Substitutions in a Nanobody Against a PqqD Family Chaperone

The target is a PqqD family peptide modification chaperone from Hydrocarboniphaga; the sequence shown may be one domain of it.

Target sequence: MQDFEPGAARGLLRLAQGYKVIAAKRSLSGPGGMIPVNELGLAILNLCNGTLDAQGIESRVRGQFGGSTQDLEEFIGALKTRGWISCD

Starting nanobody, with residues in both chains numbered sequentially as shown: QVQLQESGGGLVQAGGSLRLSCAASGTTVSGKEMGWYRQAPGKEREFVAAILRSGSTDYADSVKGRFTISRDNAKNTVYLQMNSLKPEDTAVYYCAVDSGRGVFIGIYDYWGQGTQVTVSS

Co-folded model of the target and the binder:
């Protein structure tokens, strides 16, 4: 038992305050300016709306874009580390 | 190691045309999402065009109908054909590629150094 309780629904992901996806500009808008994102990144960030945990997001985007579970987990982790998304 | 080299920028009069090239090494352009972004002095870097893994293309509203992104897999190169250029197109143009790996799978992780485009009135 390291950091997470089994079965916790409280791992829901949302954009951090001050961040918005601007799909027409293929970018994430934040306090430091516009951050270019690719098609997969747009899809992941649009799902960070407070209704899905990391696994829920991964399941949805893997069906459309492919990609390994490990790569998706690493990217979502990086979004948290950069402060672009938060975990409820 | 992945490297991107832009070329084809320069000074051109309004209404003119330029073709930018983005030659890749250390990766293939085939089957990858690639994009062009630009940045004018004092402005945010902004989206110009993308070519998706499917081959579909997407454009910023300000360039639709004037700019065309394409790729040549045999030359491992992506192009941006810019027609009907306007002074507001003046910027440094950057190409970018999605390596599709790890922490970078959702962003463009390799960028070129940029090529200057200057459109005089």
């Amino acid at each position: 038992m390291q950091d997470f309780e089994p079965g916790a629904a409280r791992g829901l992901l949302r954009l951090a305050q001050g961040y918005k996806v601007i799909a027409a500009k293929r970018s994430l808008s934040g306090p430091g300016g516009m951050i270019p994102v690719n098609e997969l990144g747009l899809a992941i960030l649009n799902l960070c709306n407070g209704t899905l945990d990391a696994q829920g997001i991964e399941s949805r985007v893997r069906g459309q874009f492919g990609g390994s579970t490990q790569d998706l987990e690493e990217f979502i982790g990086a979004l948290k580390t950069r402060g672009w998304i938060s975990c409820d | 190691q992945v490297q991107l080299q832009e070329s084809g920028g320069g000074l051109v009069q309004a209404g003119g045309s330029l073709r930018l090239s983005c030659a890749a090494s250390g990766t293939t352009v085939s089957g990858k999402e690639m994009g062009w972004y630009r940045q004018a002095p004092g402005k945010e870097r902004e989206f110009v065009a993308a070519i998706l893994r499917s081959g579909s293309t997407d454009y910023a509203d300000s360039v639709k109908g004037r700019f065309t992104i394409s790729r040549d897999n045999a030359k491992n190169t992506v192009y941006l054909q810019m027609n009907s250029l306007k002074p507001e197109d003046t910027a440094v143009y950057y190409c970018a590629v999605d390596s599709g790996r790890g922490v970078f799978i959702g962003i463009y992780d390799y960028w070129g150094q940029g090529t200057q485009v200057t459109v005089s009135s």

All structures and outcomes below are computed predictions from a structure prediction model, and no experiment has tested them.

1. The first round combined D98K + V103E + G106W, all in CDR3. In the parent sequence, the binder's Asp98 hydrogen-bonded to the target's Asn38, Val103 lay against the target's Glu74 and Ala78, and Gly106 formed a backbone-to-backbone hydrogen bond with Asn38. With all three substitutions in place, the modelled interaction became much weaker, and the parent sequence was kept. The model settled on no reliable placement for the new side chains, so their contacts cannot be read. One likely problem is that Glu103 brought a negative charge toward the target's own Glu74, but the three effects cannot be separated.

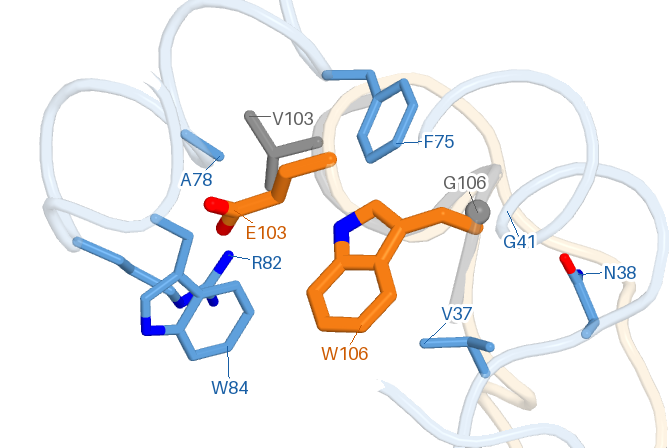
Close-up of G106W and V103E, with the old side chains in gray, the new ones in orange and target residues including Val37, Asn38, Phe75 and Arg82 in blue. Here and below, any dashes link polar atoms that lie close in one sampled model; the description keeps to bonds found in a majority of the models.

2. The next round tested G102R + V103S at neighboring CDR3 positions. Gly102 had made a backbone hydrogen bond to the target's Asp71, while Val103 rested on Glu74 and Ala78. The pair gave a stronger modelled interaction, and both substitutions were carried forward. Arg102 now lay along Asp71 and formed salt bridges with Asp71 and Glu74, whereas Ser103 only grazed the target's Arg82. The binder's Ile105 lost its backbone hydrogen bond to Asn38. A positive side chain facing two acidic residues is a plausible source of the gain, though the round does not separate it from V103S.

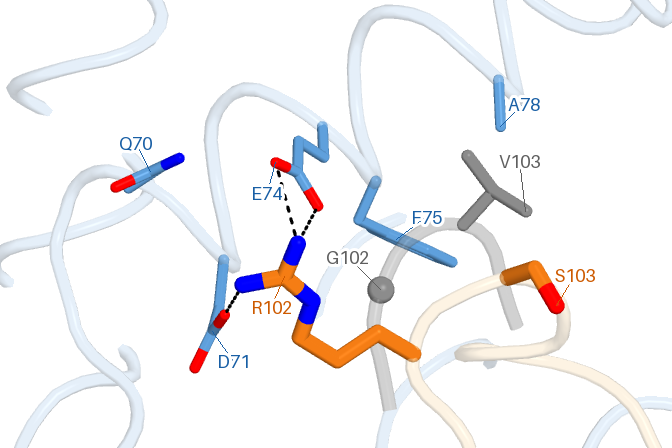
Close-up of G102R and V103S beside the target's Asp71, Glu74 and Ala78.

3. A single substitution followed, D98E. Asp98, in CDR3, hydrogen-bonded to the target's Asn38, and glutamate keeps the same negative charge on a side chain one carbon longer. The modelled interaction turned out weaker, so Asp98 stayed in the parent sequence. Glu98 still hydrogen-bonded to Asn38, and no other contact was seen to change. The listed contacts therefore do not explain the loss.

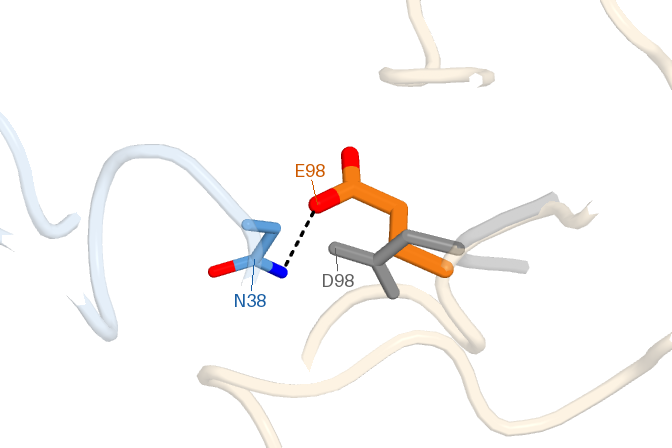
Close-up of D98E at the target's Asn38.

4. Round four changed three CDR3 residues, I105V + G106S + Y108W. The binder's Ile105 sat against the target's Leu40 and Phe75, Gly106 shared a backbone-to-backbone hydrogen bond with Asn38, and Tyr108 covered Val37 and Asn38. Together the substitutions made the modelled interaction much weaker, and none was kept. Trp108 held its ground, touching Pro36, Val37 and Asn38 and hydrogen-bonding to the backbone of Val37. Val105, however, only skimmed Phe75 and Ala78, and Ser106 lost the hydrogen bond to Asn38. Valine is smaller than isoleucine and probably filled the nonpolar contact less well, but its share of the loss is unknown.

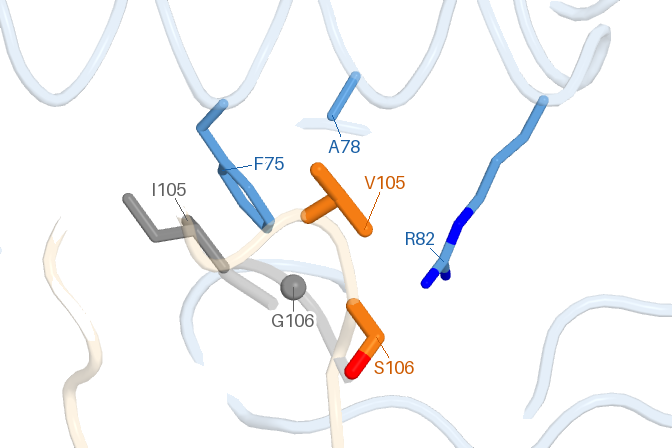
Close-up of I105V and G106S near the target's Phe75, Ala78 and Arg82, with the old binder laid onto the new pose.

5. Here E33T in CDR1 was joined by S103D + Y108T in CDR3. Glu33 touched the target's Asn38 and Glu39 and hydrogen-bonded to the backbone of Glu39, although its negative charge also sat close to that of Glu39. Ser103 made only slight contact with Arg82, and Tyr108 lay over Val37 and Asn38. This combination left the modelled interaction much weaker, and the parent sequence did not change. Since the model gave no dependable pose, the new contacts are unknown. Thr108 lacks the aromatic ring that had covered Val37 and Asn38, which may be part of the reason.

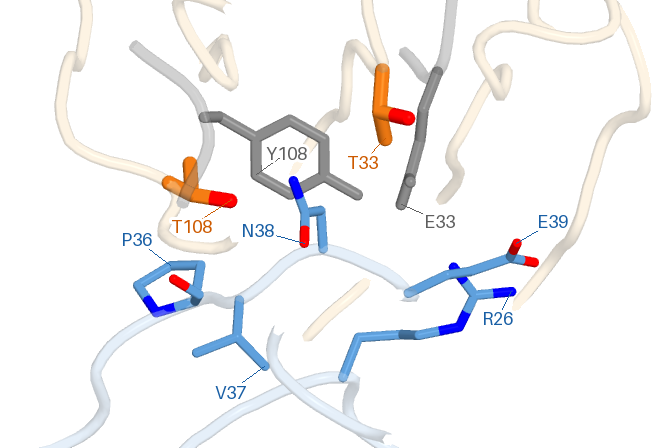
Close-up of E33T and Y108T around the target's Arg26, Val37, Asn38 and Glu39.

6. Round six paired D58W in CDR2 with I107S in CDR3. Asp58 formed a salt bridge with the target's Arg26, and Ile107 combined a backbone hydrogen bond to Asn38 with contact against Trp84. A weaker modelled interaction resulted, and neither substitution was adopted. Trp58 merely brushed Arg26. Ser107 kept the backbone hydrogen bond, which does not depend on the side chain, but no longer reached Trp84. A small polar serine is a poor substitute for isoleucine beside a tryptophan, so this loss probably contributed, although the effect of D58W cannot be subtracted.

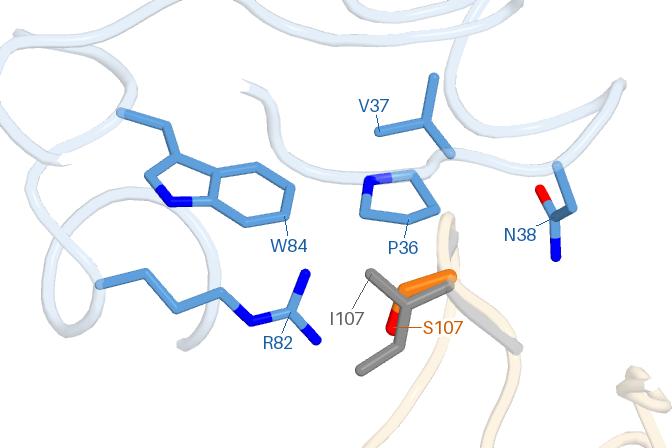
Close-up of I107S by the target's Val37, Asn38 and Trp84.

7. Two CDR2 substitutions and one in CDR3 were tried next, A50G + L52S + I107T. Ala50 had slight contact with the target's Arg26, Leu52 lay on Glu39, and Ile107 had its backbone hydrogen bond to Asn38 and its contact with Trp84. The modelled interaction fell sharply, and the parent sequence carried on unaltered. Gly50 made no steady contact and Ser52 little more than touched Glu39, while Thr107 retained both of the contacts of Ile107. New contacts elsewhere, including a backbone hydrogen bond from Ser103 to Arg82, did not compensate. Replacing nonpolar Leu52 with a small polar residue may have hurt, but the blame cannot be assigned.

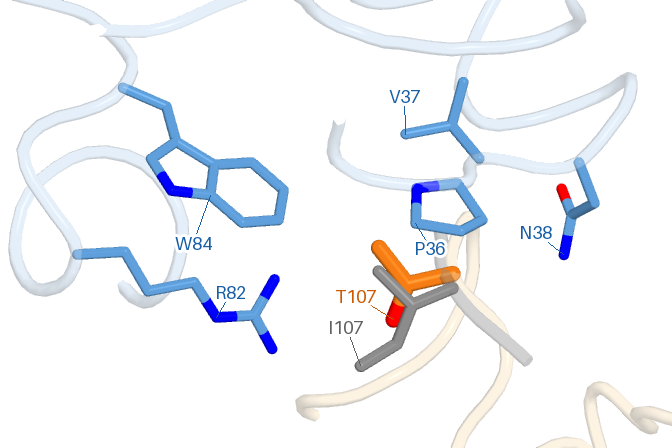
Close-up of I107T by the target's Val37, Asn38 and Trp84.

8. This round rewrote much of the CDR3 tip with R102G + F104D + I107L. Arg102 had its salt bridges with the target's Asp71 and Glu74, Phe104 hardly met Arg82, and Ile107 touched Trp84 and hydrogen-bonded through its backbone to Asn38. The modelled interaction became stronger, and all three substitutions entered the parent sequence. Gly102 restored the backbone hydrogen bond to Asp71, and Asp104 formed a salt bridge with Arg82. Leu107 kept the hydrogen bond and now reached Val37, Phe75 and Trp84. Ile105 also regained its backbone hydrogen bond to Asn38. The opposite charges of Asp104 and Arg82 offer a reasonable explanation, but not one that can be isolated from the other changes.

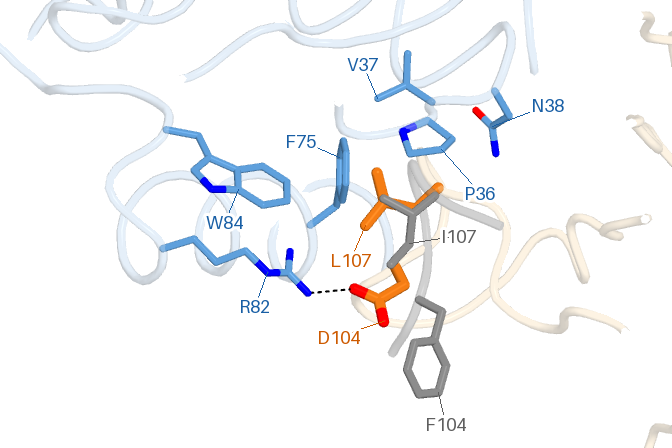
Close-up of I107L and F104D among the target's Val37, Phe75, Arg82 and Trp84.

9. L52F was tested alone. In CDR2, Leu52 lay against the target's Glu39, and phenylalanine put a larger, aromatic side chain there. The result was a weaker modelled interaction, and Leu52 was retained. Phe52 actually touched more of the target, meeting both Arg26 and Glu39. Over in CDR3, though, Gly102 lost its hydrogen bond to Asp71, Ser103 its contact with Glu74, and Ile105 its hydrogen bond to Asn38. The bulkier ring may have shifted the binder slightly, trading several contacts for one.

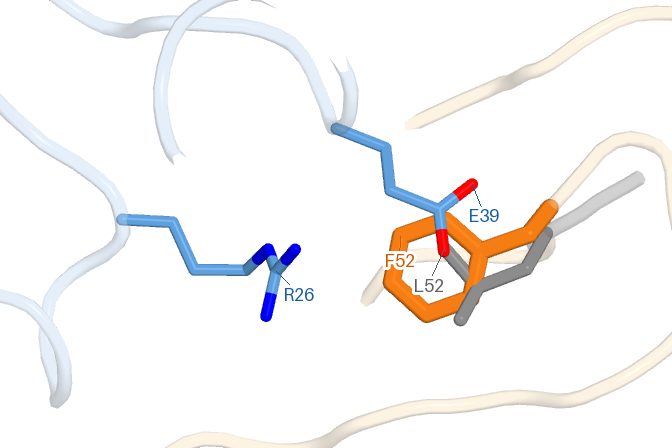
Close-up of L52F between the target's Arg26 and Glu39.

10. E33D in CDR1 was combined with G102Y + S103T in CDR3. Glu33 made a salt bridge with the target's Arg26, touched Asn38 and Glu39, and hydrogen-bonded to the backbone of Glu39, still with a like charge nearby. Gly102 had its backbone hydrogen bond to Asp71, and Ser103 leaned on Glu74. The modelled interaction dropped by a large margin, and the parent sequence was left alone. Again no trustworthy pose emerged from which to read contacts. Asp33 keeps the charge of glutamate but is shorter, so it may have reached its partners less well; the other two substitutions could matter as much.

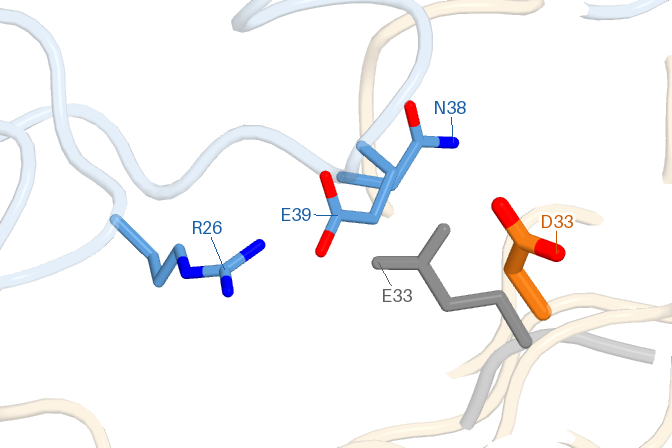
Close-up of E33D facing the target's Arg26, Asn38 and Glu39.

11. Another single substitution was G106N. Gly106, in CDR3, formed a backbone-to-backbone hydrogen bond with the target's Asn38, and asparagine added a side chain where there had been none. The modelled interaction became much weaker, and glycine stayed. Asn106 kept the hydrogen bond and even gained contact with Gly41 and Leu79. Meanwhile Gly102 lost its hydrogen bond to Asp71, and Ser103 moved off Glu74. Because nothing else was changed, the loss belongs to this substitution, and the likeliest reason is that there was little room for a side chain.

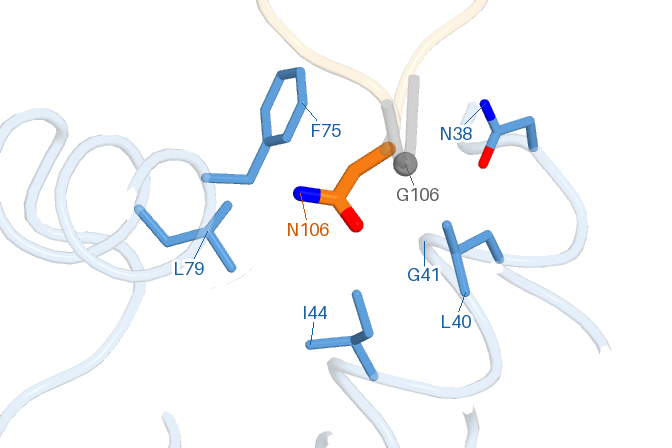
Close-up of G106N near the target's Asn38, Gly41 and Leu79.

12. D98E was tried again, now in a parent sequence that carried Gly102, Asp104 and Leu107. Asp98 both touched the target's Asn38 and hydrogen-bonded to it. This time the modelled interaction grew stronger, and Glu98 was carried forward. It kept the hydrogen bond to Asn38, while Ala50 settled against Arg26 and Tyr108 against Pro36. Those small gains may account for the improvement. The opposite result in round three suggests that the value of the extra length depends on the surrounding CDR3 residues.

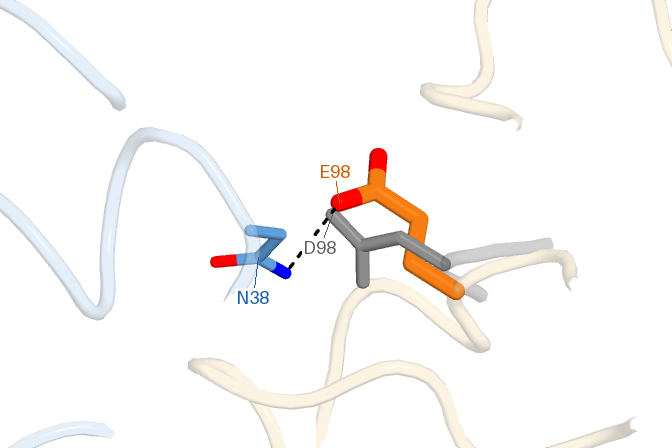
Close-up of D98E at the target's Asn38, in the later parent sequence.

13. Three CDR3 residues were replaced in G102Q + I105Q + L107A. Gly102 hydrogen-bonded through its backbone to the target's Asp71. Ile105 did the same to Asn38 and lay against Leu40 and Phe75, while Leu107 covered Val37, Phe75 and Trp84 and also hydrogen-bonded to Asn38. The modelled interaction became far weaker, and the parent sequence stood. Gln102 and Ala107 made only glancing contacts, and Gln105 turned to Arg82, away from Leu40 and Phe75. The likely cause is the loss of nonpolar bulk at 105 and 107, though the round does not divide it between them or exclude G102Q.

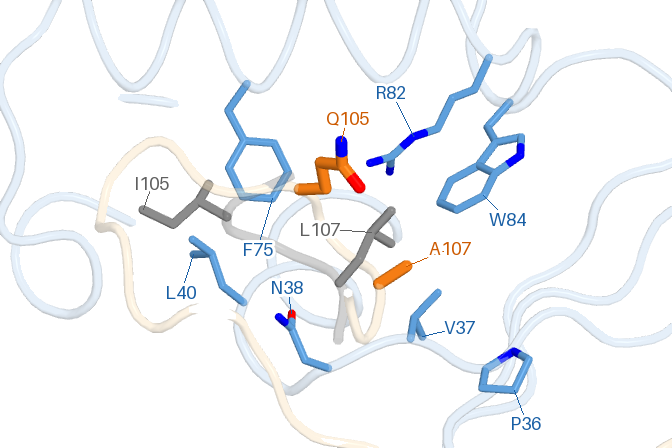
Close-up of L107A and I105Q around the target's Val37, Leu40, Phe75 and Trp84.

14. Round fourteen stayed in CDR2 with R53K + D58S. The Arg53 side chain hydrogen-bonded to the backbone of the target's Phe65, and Asp58 formed a salt bridge with Arg26. The modelled interaction was essentially unchanged, and the parent sequence was kept. Lys53 found no steady partner, and Ser58 only brushed Arg26. Two polar contacts thus disappeared at no visible cost, which the contacts alone do not explain.

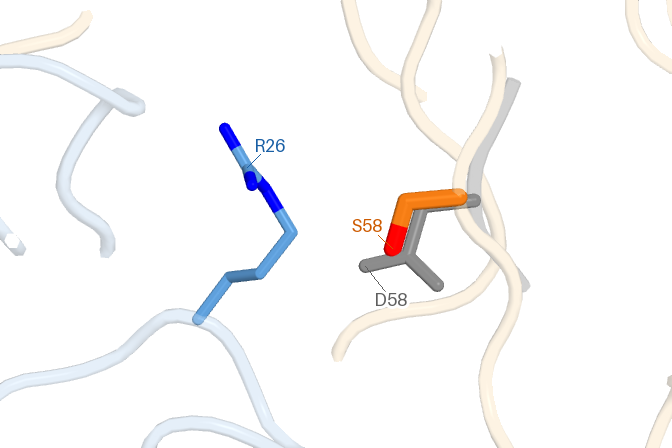
Close-up of D58S at the target's Arg26.

15. A50V + D58G in CDR2 were joined by E98D in CDR3. Ala50 lay on the target's Arg26, Asp58 formed a salt bridge with the same residue, and Glu98 hydrogen-bonded to Asn38. Overall, the modelled interaction held level, and no substitution was adopted. Val50 stayed on Arg26 and Asp98 kept its hydrogen bond, while Gly58 touched nothing steadily. Glu33 lost its salt bridge with Arg26, Gly102 its hydrogen bond to Asp71, and Ser103 its contact with Glu74; Ile105 gained contact with Leu72. Why so many losses cost so little is unclear.

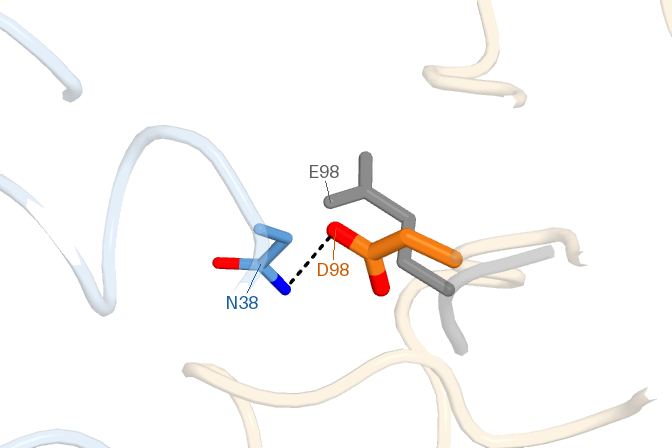
Close-up of E98D at the target's Asn38.

16. L52V in CDR2 was paired with S103V in CDR3. Leu52 lay on the target's Glu39, and Ser103 on Glu74. There was no real change in the modelled interaction, so the parent sequence remained. Val52 had only slight contact with Arg26 and Glu39, while Val103 still rested on Glu74. Valine is smaller than leucine but also nonpolar, which may be why the exchange at 52 was tolerated.

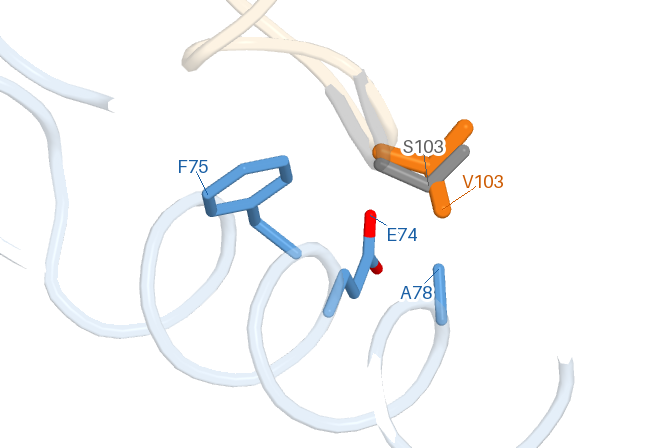
Close-up of S103V near the target's Glu74, Phe75 and Ala78.

17. E33I in CDR1 was tested with Y108F in CDR3. Glu33 had a salt bridge with the target's Arg26, a hydrogen bond to the backbone of Glu39, and contact with Asn38 and Glu39. Tyr108 covered Pro36, Val37 and Asn38. Together they made the modelled interaction weaker, and both were dropped. Ile33 touched only Asn38, and Phe108 lost Pro36. Elsewhere, Glu98 gave up its hydrogen bond to Asn38. Isoleucine can supply neither the charge nor the hydrogen bond of Glu33, a probable part of the loss, though Y108F may share in it.

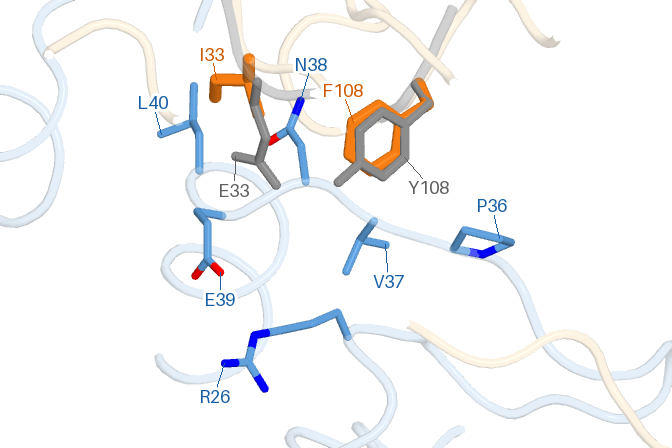
Close-up of Y108F and E33I around the target's Arg26, Pro36, Asn38 and Glu39.

18. The last round combined E33T in CDR1 with E98F + G102N in CDR3. Glu33 made the contacts just described, Glu98 hydrogen-bonded to the target's Asn38, and Gly102 hydrogen-bonded through its backbone to Asp71. The modelled interaction became much weaker, and the parent sequence was unchanged. Thr33 hydrogen-bonded to Glu39 but had no salt bridge with Arg26. Phe98 only skimmed Asn38, and Asn102 moved to Glu74. A phenylalanine side chain cannot hydrogen-bond to Asn38 as glutamate did, which may be one cause among three.

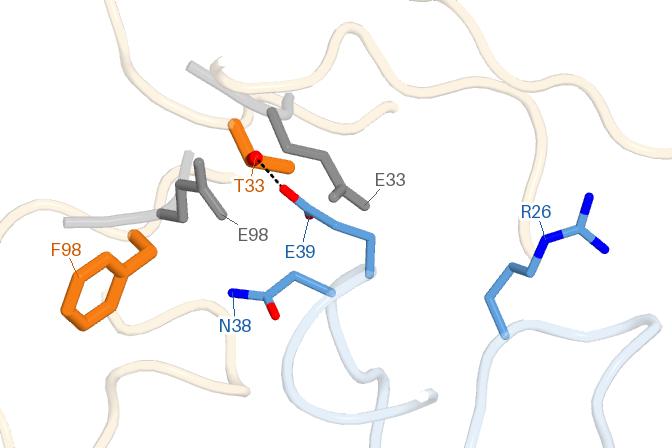
Close-up of E33T and E98F by the target's Arg26, Asn38 and Glu39.

The best design was therefore the parent sequence set in round twelve. It differs from the start by D98E + V103S + F104D + I107L, and its modelled interaction is much stronger than that of the starting nanobody.

Final sequence: QVQLQESGGGLVQAGGSLRLSCAASGTTVSGKEMGWYRQAPGKEREFVAAILRSGSTDYADSVKGRFTISRDNAKNTVYLQMNSLKPEDTAVYYCAVESGRGSDIGLYDYWGQGTQVTVSS

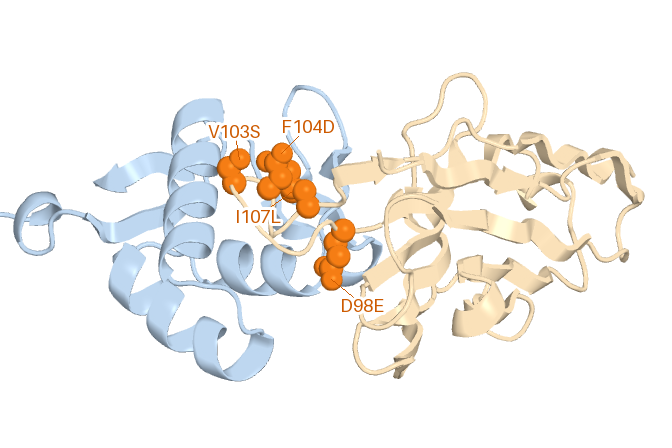
The whole final complex, with the target in pale blue, the binder in pale orange and the side chains that differ from the start shown as orange spheres.

What this target wants from a binder

The predictions favor a CDR3 that meets the target with nonpolar side chains at 105 and 107. Isoleucine at 105 and leucine at 107 faced the target's Leu40, Val37, Phe75 and Trp84, and smaller or polar replacements appeared only in weaker combinations. Position 106 should stay glycine: asparagine alone was costly, and serine and tryptophan were in combinations that failed. Tyrosine is the safe choice at 108, although its replacements were never tested alone.

Charge should be matched to the surface. Asp104 suits the target's Arg82, and Glu33 suits Arg26; every round that replaced Glu33 was weaker, always with other changes present. Acidic residues at 103, near the target's Glu74, are best avoided, while serine or valine seems acceptable. Glycine is favored at 102, where arginine also worked in an earlier parent sequence. At 98, an acidic side chain can hydrogen-bond to Asn38, but the choice between aspartate and glutamate depends on context.

CDR2 looks more forgiving. Leucine or valine suits position 52, whereas phenylalanine weakened the prediction. Arg53 and Asp58 tolerated some replacements, despite losing visible contacts. The framework residues Tyr37, Glu44, Phe47 and Trp111 also touch the target, but they were never varied, so their importance remains open.